The surface our binder covers has two neighboring parts: an exposed helical face, mostly nonpolar but carrying a glutamate and a histidine, and a patch of strands and loop beside it. It belongs to a ribosomal protein eL8/eL30/eS12/Gadd45 domain-containing protein from Gemmatimonadota, and we may be looking at just one domain of it.

Here is the target: MIGMDAAQQRKLVGLIGLGVRGRGAIIGVQQVREAARRGKLHLAIAAPDASSNSLEKVLPLLHARGITVVAGPSAVELGSAAGREATAVIGIVDKGLAKGIRALSLGPMPDTRRDGEELG

And here is our starting design, a 70-residue minibinder: SEEEEKKEEQEEEKREHLAHFRTVGKQIIALLESGDTSPAAQAQLAFNIKNYGTLMRQFEARMAAYAAAQ

Co-folded model of the target and the binder:
């Protein structure tokens, strides 16, 4: 079984911890559903080993709302990143944090803007 | 009524699952077309494929049950 690569996992775990401490992240299926309905979520992270029942409660709603969902580490590791027990999903309410996580994980980013910005 | 509420919930559930399948299907195709074989891309592809298939089978079963009840 192919798992998440260790470097990616470390960076993602760090960003999640930062988000939880800064109140930029929401933990758990019910809280994520509520935040999605209120338009507060910019991204979600789902554990690949979460139960199909848990994923069915969140993935359709998140996708109907246009919220990007990235594959995270296992539910145990995702929960541990948040200082919690095993967790199926974490939602990101902070825009900057969501942008950082998207760039790390997937991310058809438009173009690379390094030194020279076109809007000058 | 309760019957109208139940129908509305079923229709919302259908819309949500259709949005899910469209989104994940597009992501699978985009990943395959990109040729990106990095571990991160492979993990995302595997996650998307699993969730597409699993939730599709659950949704098909639910729709068949709705049809049988009518």
């Amino acid at each position: 079984m192919i798992g998440m690569d260790a470097a990616q996992q470390r960076k993602l775990v760090g960003l999640i911890g930062l988000g939880v401490r800064g109140r930029g992240a929401i933990i758990g299926v019910q809280q994520v559903r509520e935040a999605a309905r209120r338009g507060k979520l910019h991204l979600a992270i789902a554990a690949p080993d979460a139960s199909s029942n848990s994923l069915e409660k969140v993935l359709p709603l998140l996708h109907a709302r246009g919220i990007t969902v990235v594959a995270g580490p296992s539910a145990v590791e995702l929960g541990s990143a948040a200082g919690r027990e095993a967790t199926a999903v974490i939602g990101i309410v902070d825009k900057g944090l969501a942008k950082g996580i998207r760039a790390l994980s997937l991310g058809p980013m438009p173009d690379t803007r390094r030194d020279g910005e076109e809007l000058g | 009524s309760e019957e109208e509420e139940k129908k509305e919930e079923q229709e919302e559930e259908k819309r949500e699952h259709l949005a899910h399948f469209r989104t994940v299907g597009k992501q699978i195709i985009a990943l395959l077309e990109s040729g990106d074989t990095s571990p991160a891309a492979q993990a995302q592809l595997a996650f998307n494929i699993k969730n597409y298939g699993t939730l599709m089978r659950q949704f098909e079963a639910r729709m068949a049950a709705y049809a049988a009840a009518q």

Nothing here is measured in a lab; the structures are computed, and so is the effect of every swap.

The binder lays two helices against this surface. The first runs along the target's Glu56, Pro60, His63 and Ala64. The second meets Glu56 and Leu59 and reaches across to Pro48 and the strands. Each variant is built on the running best and compared with it.

We begin with F47Y. The binder's Phe47, on the second helix, rests against the target's Ala46, Pro48, Val69 and Ala71. Predicted binding is much weaker, and the variant has no reliable placement on the target. Tyrosine adds only a hydroxyl, but these neighbors are all nonpolar, so it may be buried without a partner.

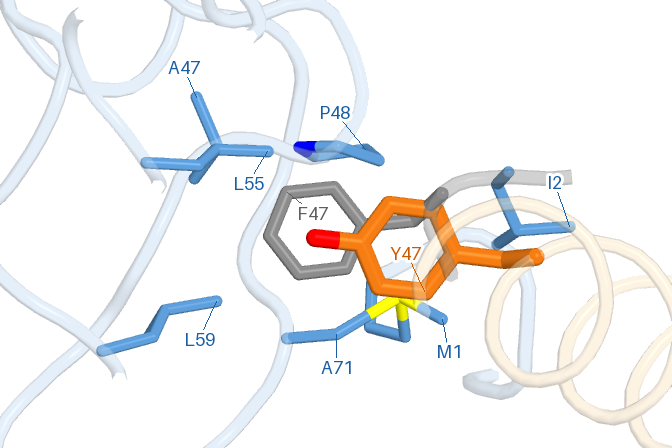
F47Y near the target's Pro48, Leu59 and Ala71, with the old side chain in gray, the new one in orange and target residues in blue. Throughout, dashed lines are the polar contacts of just the one model drawn; a bond that most other predictions lack is treated as absent in the text.

F47M offers that same patch a flexible, nonpolar side chain in place of the ring. Predicted affinity decreases sharply, again without a trustworthy pose. Being hydrophobic is apparently not enough; the patch seems to want a flat ring with no polar tip.

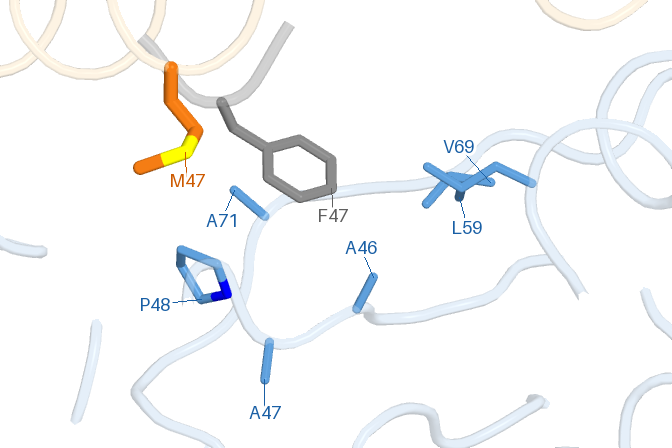
F47M laid onto the earlier design's pose, with the target's Ala46, Pro48, Val69 and Ala71.

Over on the first helix, T23I replaces a binder threonine that leans on the target's His63. This is a poorer predicted binder, and where it sits is uncertain. Perhaps a small, partly polar side chain suits that histidine better than a larger, greasy one.

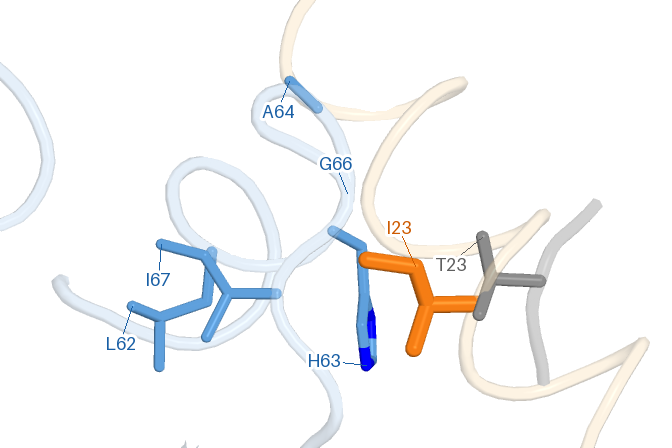
T23I laid onto the earlier design's pose, near the target's His63 and Ala64.

I29T alters a first-helix isoleucine that has no lasting contact with the target. Predicted binding is far weaker, with no dependable pose. The interface doesn't explain this, though Ile29 might help hold the binder's own helices together.

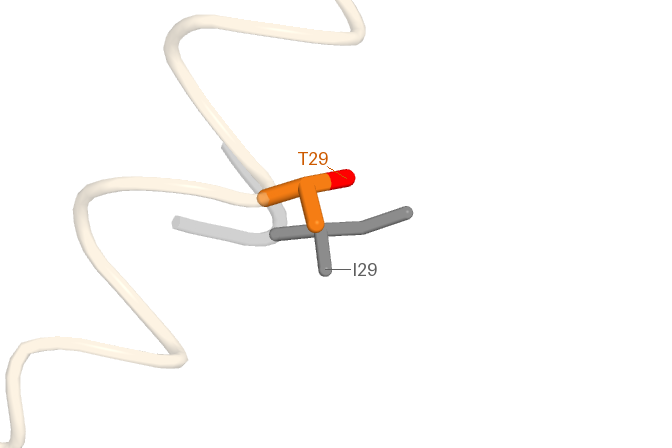
I29T laid onto the earlier design's pose, with no target residue close enough to draw.

Now take Q44W. The binder's Gln44, on the second helix, hydrogen-bonds to the backbone of the target's Ala71 and touches Leu106. Predicted affinity decreases, and the variant finds no clear placement. A bulky indole probably cannot reproduce the way a slim amide meets a strand.

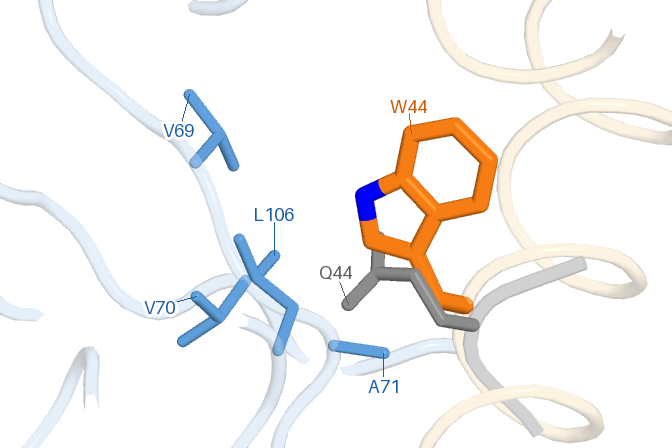
Q44W laid onto the earlier design's pose, beside the target's Val69, Val70, Ala71 and Leu106.

With Q44I, the glutamine that bonds to Ala71 gives way to a branched hydrocarbon. We get a much poorer predicted binder, also with an uncertain pose. Isoleucine's side chain cannot hydrogen-bond, which likely leaves that target backbone unsatisfied.

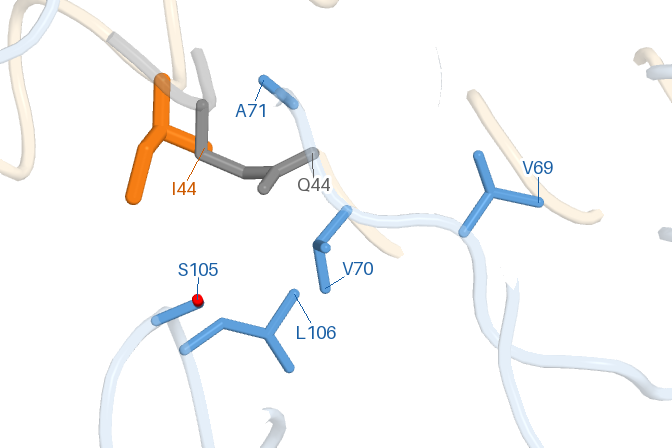
Q44I laid onto the earlier design's pose, beside the target's Val70, Ala71 and Leu106.

E11R reverses a charge on the binder's first helix, where Glu11 makes no consistent contact with the target. Predicted binding is stronger, and this becomes the running best. Arg11 makes no consistent contact either, so we have no direct explanation. Easing the repulsion in a glutamate-rich stretch of the binder is one possibility.

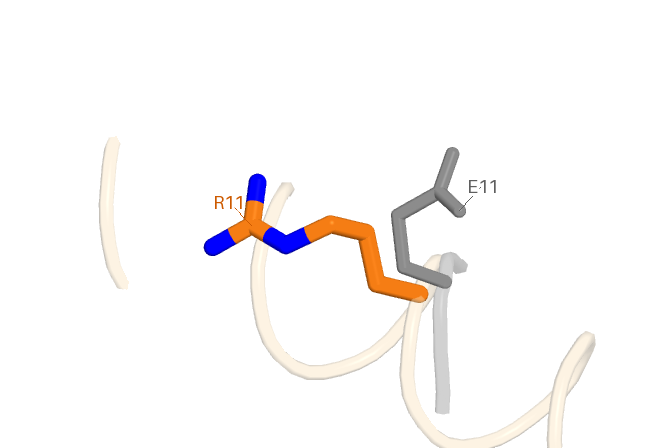
E11R, with no target residue near enough to be shown.

Next comes Q58E, on the second helix. In the running best, Gln58 hydrogen-bonds to the target's Ser52 and lies against its Glu56. Predicted affinity decreases steeply. Glu58 still touches Glu56, but the bond to Ser52 is gone. We have put two negative charges side by side, and they probably repel.

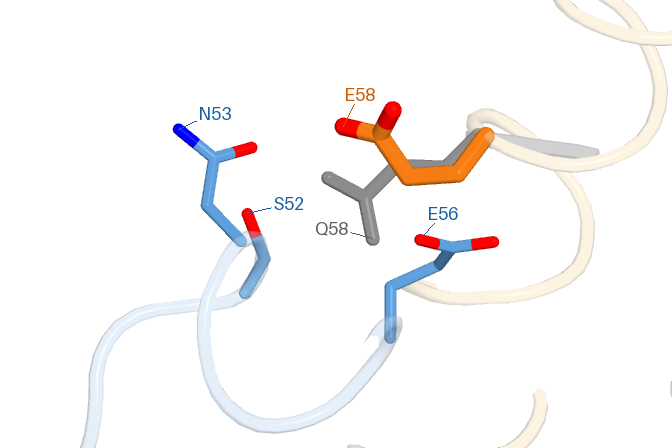
Q58E with the target's Ser52, Asn53 and Glu56.

V24I adds one carbon to a first-helix valine that only grazes the target's His63. The result is a far poorer predicted binder. Ile24 does settle against His63, but the binder's Leu55 loses touch with the target's Pro60. The extra bulk may wedge the surfaces apart, so a new contact in one place costs us one elsewhere.

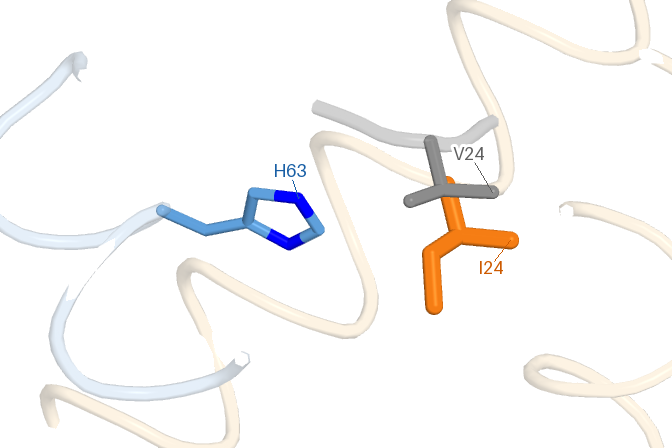
V24I next to the target's His63.

F47Y comes around again, this time on the design carrying Arg11, where Phe47 touches the target's Ala46, Pro48 and Ala71. Predicted binding is much weaker here too, and the pose is unreliable. Seeing this on two backgrounds supports the idea that a hydroxyl doesn't suit the patch.

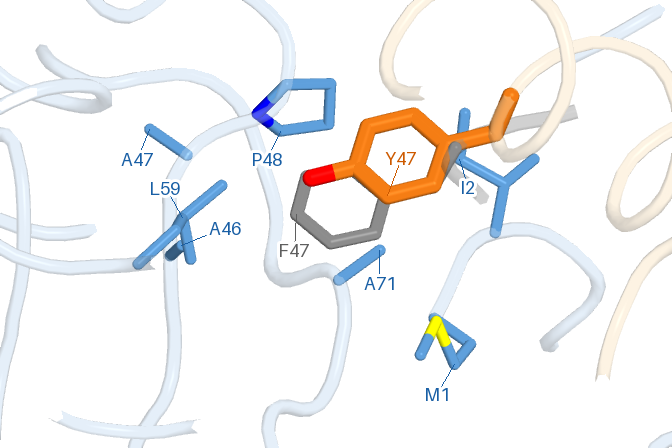
F47Y among the target's Ala46, Pro48, Leu59 and Ala71.

In H17L we swap a first-helix histidine that hydrogen-bonds to the target's Glu56 and rests on Pro60. Predicted affinity decreases greatly, and no convincing pose emerges. Leucine could plausibly cover a proline, but it has nothing to offer a carboxylate, so the missing hydrogen bond is the likely cause.

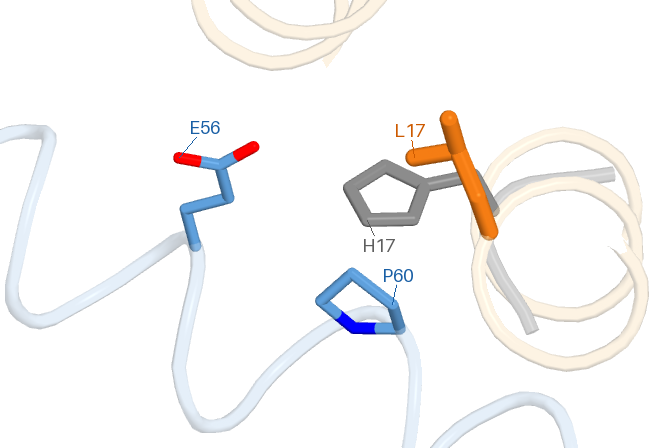
H17L laid onto the earlier design's pose, with the target's Glu56 and Pro60.

One turn along is H20V. The binder's His20 lies across the target's Leu59, Pro60 and His63, and hydrogen-bonds to that histidine. This variant is a much poorer predicted binder, with its placement in doubt. Valine is probably too short to span those three residues, and it cannot make the bond.

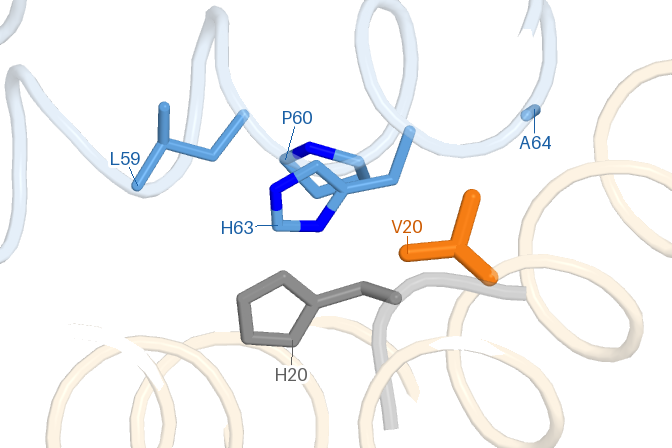
H20V facing the target's Leu59, Pro60, His63 and Ala64.

H20Y puts a larger ring in place of that same histidine, over Leu59, Pro60 and His63. Predicted binding is far stronger, and we carry Tyr20 forward alongside Arg11. It keeps all three packing partners, and the binder's Val24 now rests on His63 as well. Notice that the hydrogen bond has disappeared. What this spot seems to reward is a broad aromatic face.

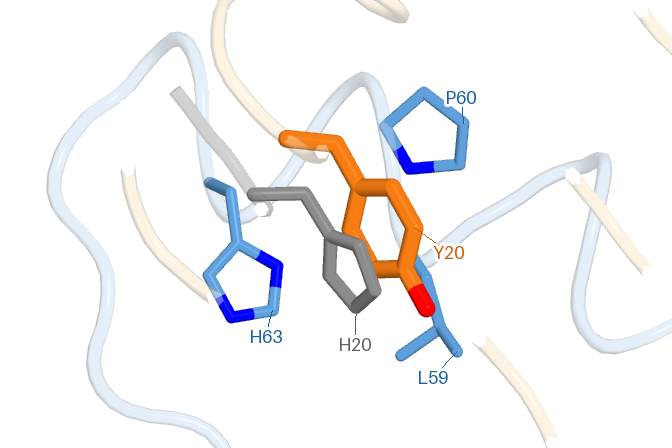
H20Y against the target's Leu59, Pro60 and His63.

Y20S then trades the tyrosine covering those three residues for a small polar side chain. Predicted affinity decreases dramatically. The binder shifts, with Ser20 touching His63 and hydrogen-bonding to the backbone of the target's Pro60 and Ala64. The binder's Thr23 gains a bond to the His63 backbone, while its Glu16 comes away from Pro60 and Leu61. New hydrogen bonds apparently cannot make up for the ring.

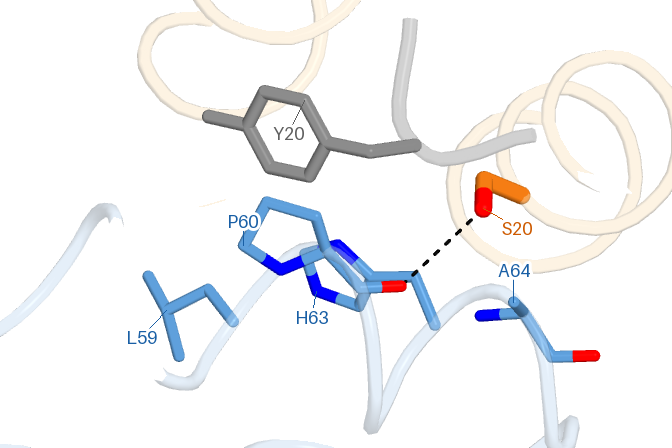
Y20S with the target's Leu59, Pro60, His63 and Ala64.

E16A shortens a first-helix glutamate that lies along the target's Pro60, Leu61 and Ala64. Predicted binding is much weaker. Ala16 reaches only Pro60, and the pose moves. The binder's Glu13 picks up a salt bridge with the target's Arg37, but its Ala19 leaves Ala64 and its Val24 leaves His63. Glutamate's carbon chain seems to serve as packing surface, helping to seat the helix.

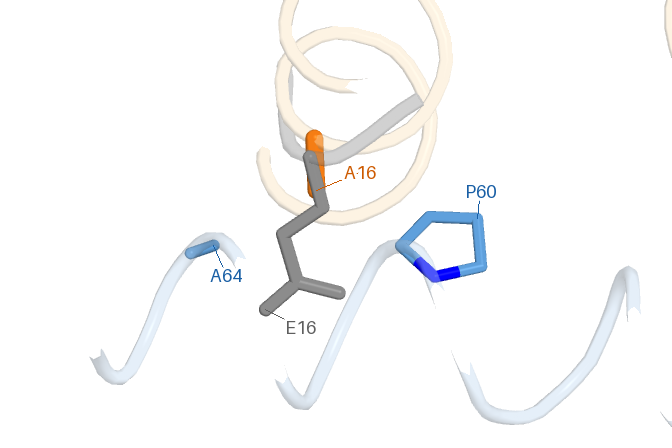
E16A, with the old binder laid onto the new pose, near the target's Pro60 and Ala64.

Q58R returns to the binder glutamine that bonds to the target's Ser52 and touches Glu56. Predicted affinity increases, so Arg58 joins Arg11 and Tyr20 in the running best. The arginine lies against both target residues and forms a salt bridge with Glu56. Both arginine and glutamate give up the Ser52 bond here, so their opposite outcomes most likely come down to charge.

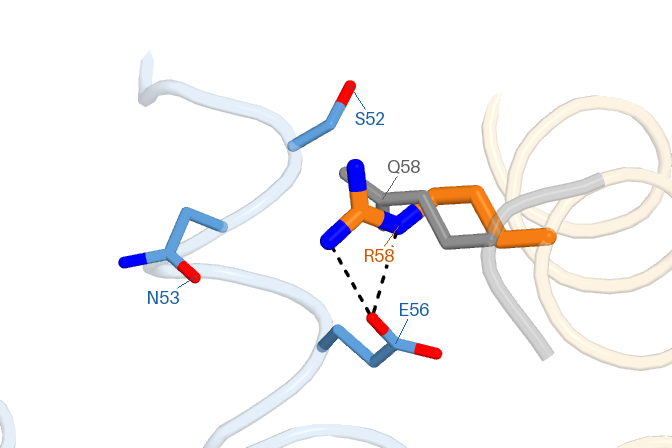
Q58R with the target's Ser52, Asn53 and Glu56.

Q44R puts an arginine where the binder's Gln44 now hydrogen-bonds to the backbone of the target's Val69 and Ala71 and touches Val70. It makes a far poorer predicted binder. Arg44 merely brushes Leu106, the backbone bonds are gone, and the binder's Phe47 loses a contact with the target's Leu59. Arginine can donate hydrogen bonds, but like tryptophan and isoleucine, it seems to lack the shape and the paired donor and acceptor that suit this strand.

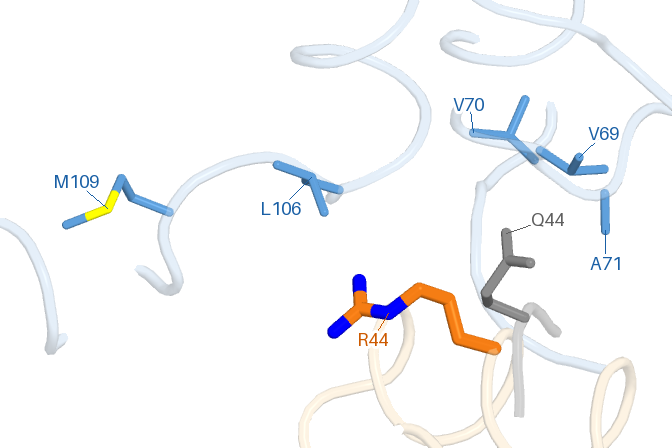
Q44R near the target's Val69, Val70, Ala71 and Leu106.

Our best design overall is therefore E11R/H20Y/Q58R. Its predicted binding is far stronger than the starting design's, and its interface is modelled with confidence.

Here is its sequence: SEEEEKKEEQREEKREHLAYFRTVGKQIIALLESGDTSPAAQAQLAFNIKNYGTLMRRFEARMAAYAAAQ

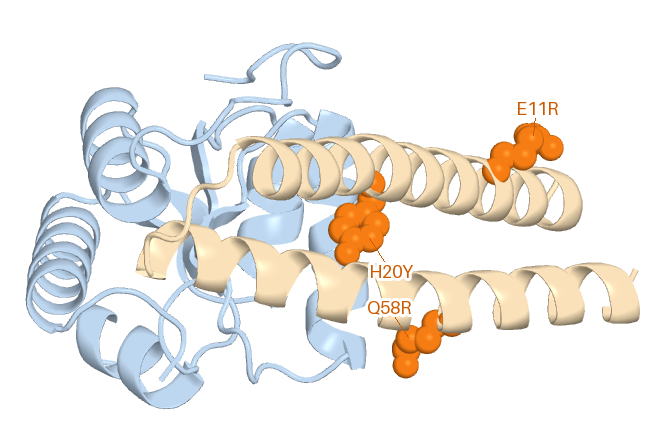
The whole final complex, with the target in pale blue, the binder in pale orange and the side chains changed by E11R/H20Y/Q58R as orange spheres.

So what does this target want from a binder? The predictions favor two aromatic anchors: tyrosine at binder position 20, across the target's Leu59, Pro60 and His63, and phenylalanine at 47, on Ala46, Pro48, Leu59 and Ala71. They disfavor small side chains at 20, and a hydroxyl or a flexible chain at 47.

Around the target's Glu56, they favor hydrogen-bond donors and positive charge. The binder's His17 and Arg58 supply these, along with Arg62, which forms a salt bridge but is never swapped. Avoid a plain hydrocarbon at 17 and an acid at 58. At the strands, glutamine at binder position 44, bonding to the target's backbone, is preferred to every replacement tried.

Finally, the predictions favor keeping the binder's first helix snugly seated, with the length of Glu16 along the target's Pro60, Leu61 and Ala64, and no added bulk at Thr23 or Val24 beside His63. Away from the interface, they favor arginine at binder position 11 and isoleucine at 29, for reasons the contacts don't reveal.